# Nanobody replacements against a YafQ family toxin

The target is a bacterial YafQ family toxin from a type II toxin-antitoxin system.

Target sequence: MMKIRFKKSFWKYYAKLTSKQRKAVDRAIVIFRKDPFSPKLRNHSLRGKLSDERSIVAGYDLRIIFREEGGYCLVIMITVGTHDEVYK

Starting nanobody, numbered sequentially along its chain: QVQLQESGGGSVQAGGSLRLSCVASGSIRGPILMDWYRQAPGKQRELVAGIFGTGFKNYGDFVKGRFTISRDNAKNTVYLQMDSLKPEDTAVYYCAAFVLTPSGTVYEYWGHGTQVTVSS

Folding the sequences together gives this model.
Amino acid sequence: MMKIRFKKSFWKYYAKLTSKQRKAVDRAIVIFRKDPFSPKLRNHSLRGKLSDERSIVAGYDLRIIFREEGGYCLVIMITVGTHDEVYK
Amino acid sequence: QVQLQESGGGSVQAGGSLRLSCVASGSIRGPILMDWYRQAPGKQRELVAGIFGTGFKNYGDFVKGRFTISRDNAKNTVYLQMDSLKPEDTAVYYCAAFVLTPSGTVYEYWGHGTQVTVSS
């Protein structure tokens, strides 16, 4: 059973999104709760100093950065934003 | 500052139905996400259902179409309609909410829980 926690940073940026962007993010989270490996999410690892973090797609321009533990037993949603905002 | 009050728990025979309510009171506009969780003795807390402020819903795998989450934004209330109840559904059910404050901070709030007991 996958548990999903959200960091304050995730909600901070989520609150700045437009209505359309929030819907895209919500849809991505719903898909993720059912199947984190859905092809629609393009779930992939990040490298470098962010090596334990992963990314999924929410709509065209948005990415959600998260970390998982124990084979997705625990997922921590870290932040959300445009490609440039999250990959800096 | 936000308080969550669950109600609607109780005892029911297997095959029966219950409707849980969770009222979010406070000076803040409605939650951006409301979840129902449950915890049986000796088990870890697990997600039952969630509903976003946008209207998107999701359910835990064990629900299998038996439960329905809904919301009434005018009352800041979320409901969990539980049908075809099984003894395995016996647990304390918790409401959780993620609430955006005027300052832009999101806080996580939890209710005290309501007991659901399903007898065979």

All structures and binding effects described here are computed predictions, and none has been measured.

## CDR3 at the target's W11

What does V106I, in the binder's CDR3, do to the starting design? The variant is inferior by the score, so the start remains the incumbent, the best design so far. V106 rests against the target's W11, but with isoleucine the complex cannot be modelled with confidence. One extra carbon may be too much beside the indole ring, though there is no reliable structure to confirm crowding.

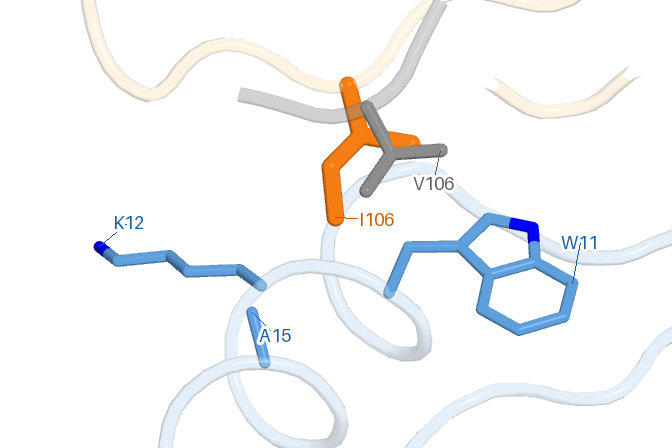
The binder's V106I near target W11, K12 and A15, with the old side chain gray, the new one orange and target residues blue. Dashes in these pictures mark polar contacts in a single prediction; only those that persist from model to model count as bonds in the text.

How does F98T, in the same loop, compare? It is inferior by the score and is dropped. The binder's F98 also lies against target W11, and the threonine variant has no dependable predicted pose. A short, polar side chain may cover this surface poorly in the starting design, but that does not establish a need for an aromatic ring.

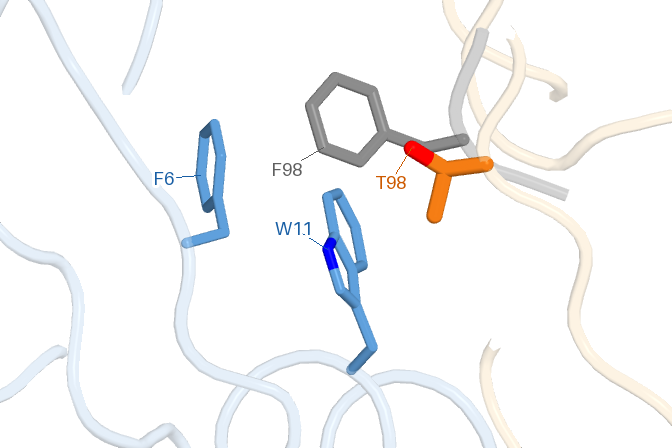
The binder's F98T, with target F6 and W11.

## CDR2 along the target's helix

What follows from F56V in CDR2? By the score this design is far superior, and it becomes the incumbent. Valine touches the same target residues as phenylalanine did: K23, D26 and R27. Elsewhere, binder Y37 takes over from E46 against target M1, and binder D61 gains a salt bridge to target K34. Binder L33 stops packing on target W11, as does binder T54 on target D26. A compact side chain probably fits better among the charged helix residues, letting the nanobody settle differently.

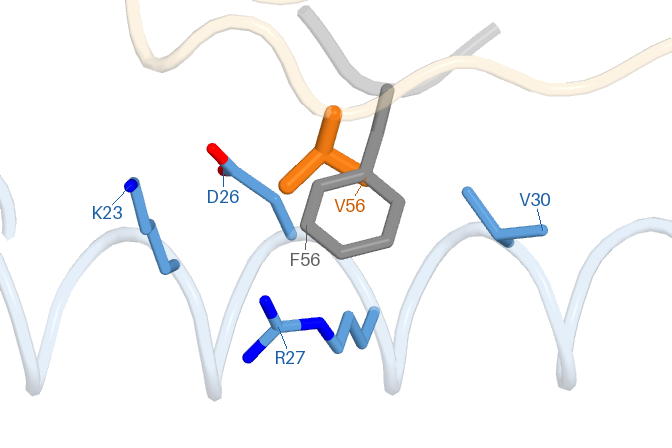
The binder's F56V, with target K23, D26, R27 and V30.

The next round makes N58A+L100V, in CDR2 and CDR3 respectively. How does the pair fare? It is superior by the score, and both replacements are carried forward. Binder A58 keeps asparagine's contact with target V30 while giving up its hydrogen bond to target R33. Binder V100 meets target W11, whereas leucine had no consistent partner. Small nonpolar groups plausibly suit both hydrophobic spots, but neither replacement can be credited separately.

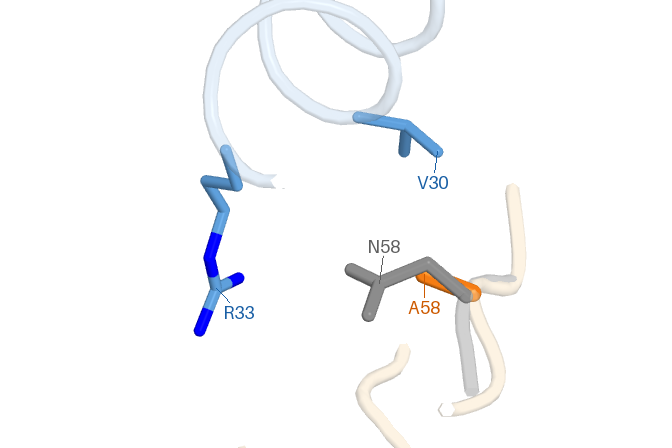
The binder's N58A, with target V30 and R33.

And F52L+S103Y, again in CDR2 and CDR3? The score rates this pair far inferior, and the incumbent stays. Binder F52 lies against target D26 and I29, while binder S103 only grazes target K8. The variant has no trustworthy pose. Removing a ring from the helix face or adding one at the edge could be responsible, and this round cannot tell which.

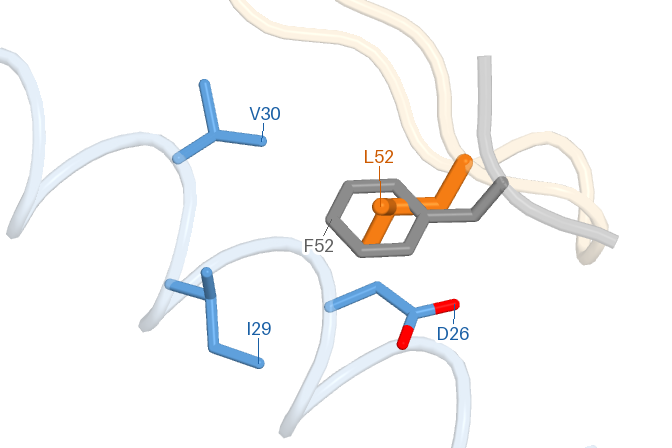
The binder's F52L, with target D26, I29 and V30.

## The CDR1 and CDR3 side of the interface

What happens with D35I in CDR1? The result is far inferior by the score and is discarded. Binder D35 forms a salt bridge with target R33, whereas isoleucine finds no lasting contact and the pose moves. Binder Y37 loses target M1 and its hydrogen bond to R33, and binder V56 leaves target K23. New contacts appear, from binder I32, L33 and Q44 to target Y14, W11 and K3 respectively, but do not compensate. The aspartate appears to help hold the nanobody in register.

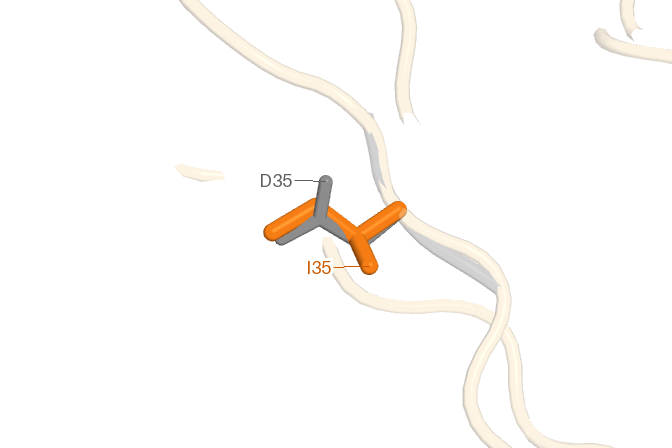
The binder's D35I, with the old binder laid onto the new pose and no target residue near enough to draw.

Does G104Q in CDR3 make a difference? It is about level by the score, so glycine stays. The binder's G104 just brushes target K8, while glutamine reaches target W11. Binder V106 loses its own contact with W11, and binder F52 picks up target V30. One tryptophan contact seems to have been traded for another, with little net effect.

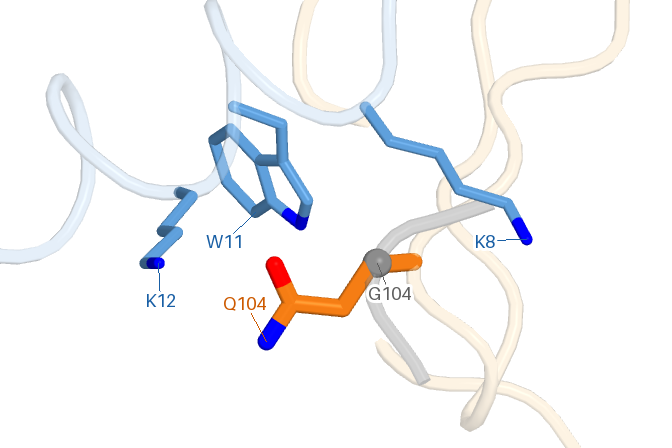
The binder's G104Q, with target K8, W11 and K12.

Where does F98N leave CDR3? The score is essentially unchanged, and the replacement is not kept. In this incumbent, binder F98 lies against target F6, and asparagine maintains that contact. The ring therefore looks dispensable in this setting. Threonine was tried when position 98 faced target W11, so the differing outcomes may reflect the surroundings as much as the side chains.

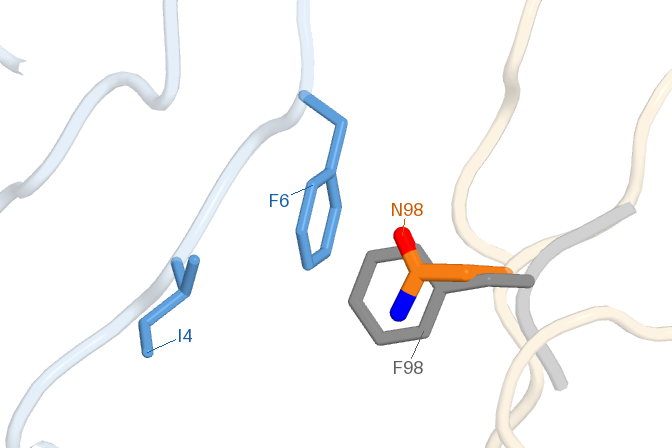
The binder's F98N, with target I4 and F6.

What comes of I32F in CDR1? This variant is superior by the score and takes over as the incumbent. Isoleucine contacts only target W11, while phenylalanine spans target F6, W11 and Y14. Binder F52 also gains target V30. A broad, flat ring probably fills the space among these three aromatics better than a branched aliphatic chain does.

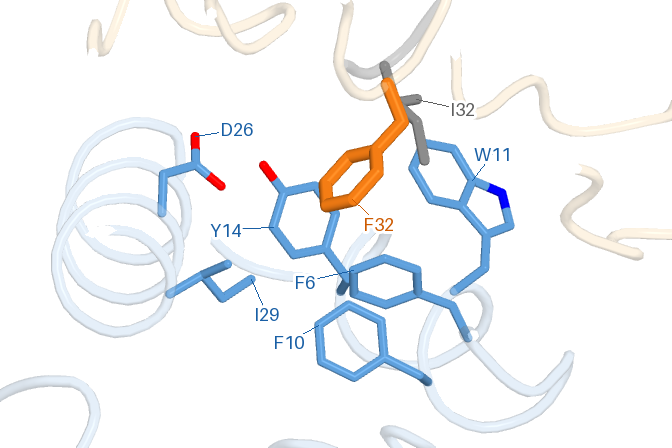
The binder's I32F, with target residues including F6, F10, W11 and Y14.

## Around the target's V30 and R33

How does the design respond to K57Q in CDR2? The two versions are roughly tied by the score, and lysine stays. Either side chain at binder position 57 makes only glancing contact with target V30. The positive charge apparently contributes little at this peripheral site.

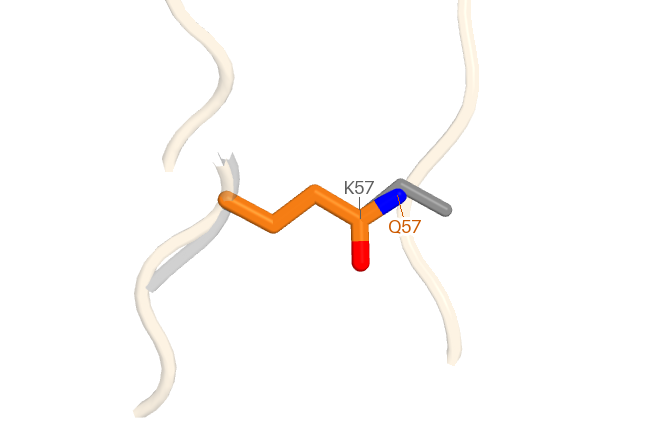
The binder's K57Q, with no target residue near enough to draw.

What about D35E in CDR1? It proves far inferior by the score, leaving the incumbent in place. Glutamate preserves the salt bridge to target R33, yet binder L47 loses its packing on that arginine and binder F98 comes away from target I4 and F6. The extra methylene may force the charge pair into a geometry that disturbs nearby packing. Together with D35I, this suggests that both charge and length matter.

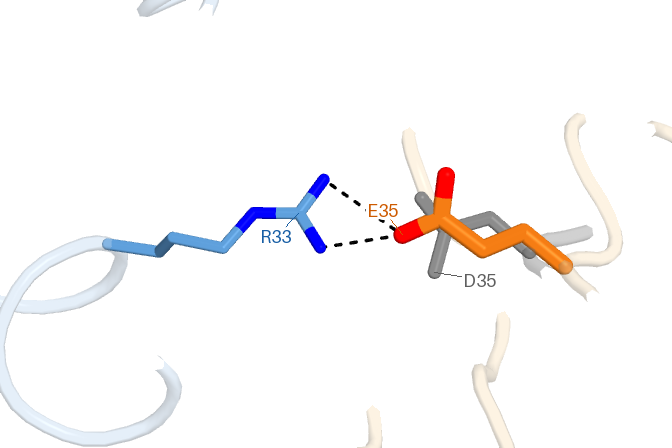
The binder's D35E, with target R33.

## The aromatic patch, the helix and their edges

How does F32M+V56H, across CDR1 and CDR2, turn out? By the score it is far inferior, and neither replacement is kept. Binder F32 covers target F6, W11 and Y14, and binder V56 sits against target K23, D26 and R27. The variant cannot be placed confidently on the target. Flexible methionine may fill the aromatic patch poorly, and histidine returns a ring to a site where valine outdid phenylalanine. Either or both could explain the decline.

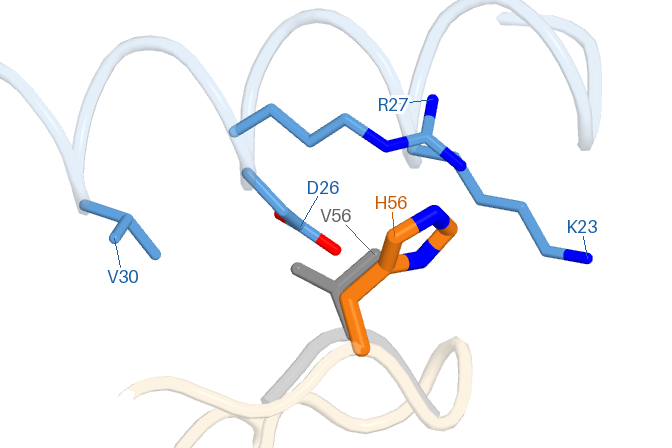
The binder's V56H, with the variant laid onto the earlier design's pose beside target K23, D26, R27 and V30.

Does T105L in CDR3 change the standing? It is about even with the incumbent by the score and is not adopted. Binder T105 hardly reaches target K8, whereas leucine lies against it. Contact with a flexible, probably exposed lysine seems to add little predicted binding strength.

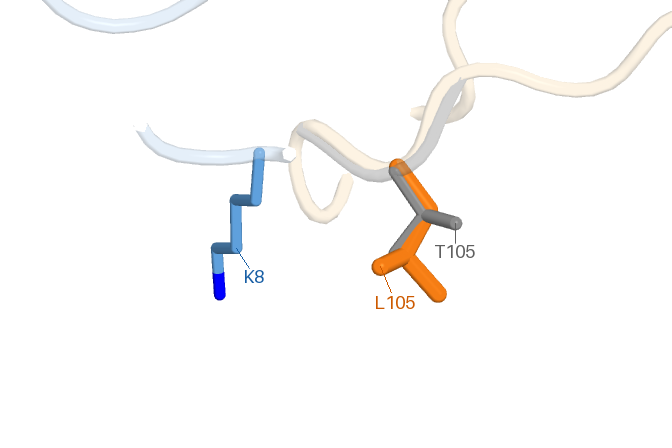
The binder's T105L, with target K8.

What is the effect of L33Y in CDR1? The score marks it as far inferior, so leucine stays. Both side chains at binder position 33 merely skim target R33, but with tyrosine, binder F98 loses target I4 and F6. The direct contacts do not explain the decline. The larger ring may displace the neighboring CDR3, affecting the interface indirectly.

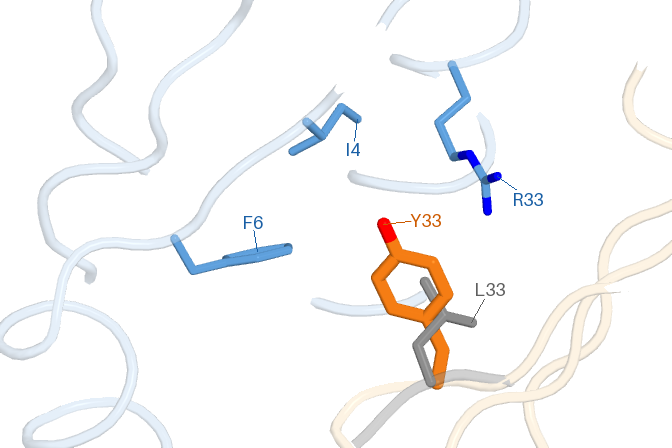
The binder's L33Y, with target I4, F6 and R33.

How does T54Y in CDR2 perform? This design is far inferior by the score and is set aside. Binder T54 packs against target R22 and K23 and hydrogen-bonds to target D26. Tyrosine keeps R22 and reaches target Y14, but gives up K23 and the hydrogen bond, and binder F98 again loses target I4 and F6. Although tyrosine also has a hydroxyl, it probably carries it too far from the backbone to do threonine's job.

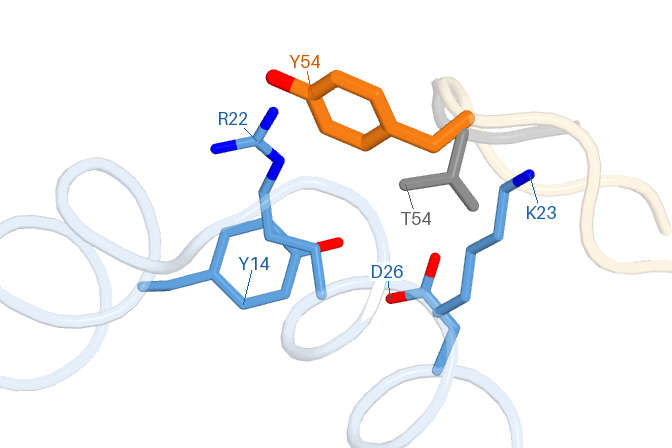
The binder's T54Y, with target Y14, R22, K23 and D26.

What does F52L do on its own? It is far inferior by the score, and the incumbent stands. Binder F52 spreads across target D26, I29 and V30, and with leucine no reliable pose emerges. Leucine is hydrophobic too, so the ring's breadth and shape probably matter. This replacement could account for the earlier F52L+S103Y result, although the effect of S103Y alone remains unknown.

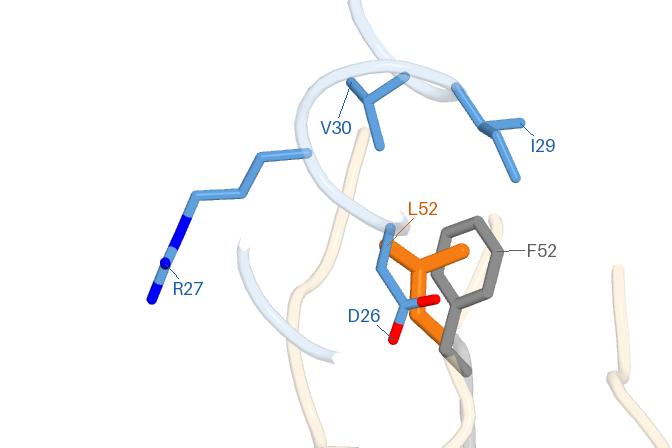
The binder's F52L, with the variant laid onto the earlier design's pose beside target D26, R27, I29 and V30.

## The whole interface

The best design overall carries I32F+F56V+N58A+L100V. It is far superior to the start by the score, and its interface is predicted with confidence.

Final sequence: QVQLQESGGGSVQAGGSLRLSCVASGSIRGPFLMDWYRQAPGKQRELVAGIFGTGVKAYGDFVKGRFTISRDNAKNTVYLQMDSLKPEDTAVYYCAAFVVTPSGTVYEYWGHGTQVTVSS

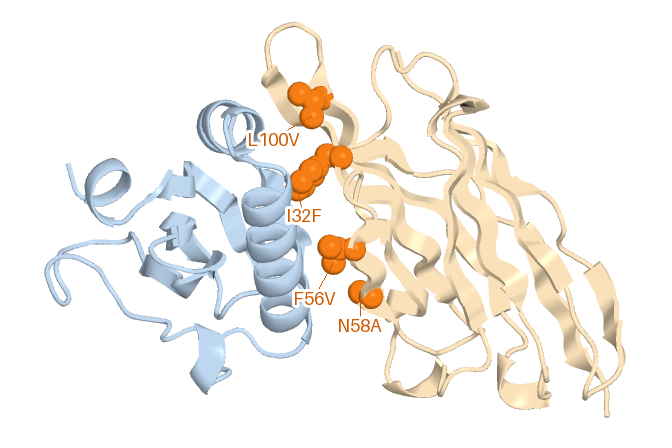
The final complex, with the target pale blue, the binder pale orange and side chains that differ from the start as orange spheres.

The predictions favor two aromatic anchors on the binder: F32 among target F6, W11 and Y14, and F52 across target D26, I29 and V30. Along the helix they favor compact side chains, with binder T54 hydrogen-bonding to target D26 and binder V56 against target K23, D26 and R27. Binder A58 on target V30 and binder V100 on target W11 are supported only as a pair.

At target R33 the predictions favor aspartate at binder position 35, accompanied by framework Y37 and L47. Binder D61 adds a salt bridge to target K34, and binder F98 and V106 cover the target's strand around F6. Binder positions 57, 104 and 105 tolerate the replacements tried without benefiting, and position 98 accepts asparagine in the setting tested.

The predictions argue against leucine at binder position 52, tyrosine at 33 or 54, phenylalanine at 56, and either removing or lengthening the acid at 35. V106I and F98T are also disfavored, though only tested in the starting design. Overall, the modelled target rewards rings on its hydrophobic patches and short, well-placed side chains beside its charged helix residues.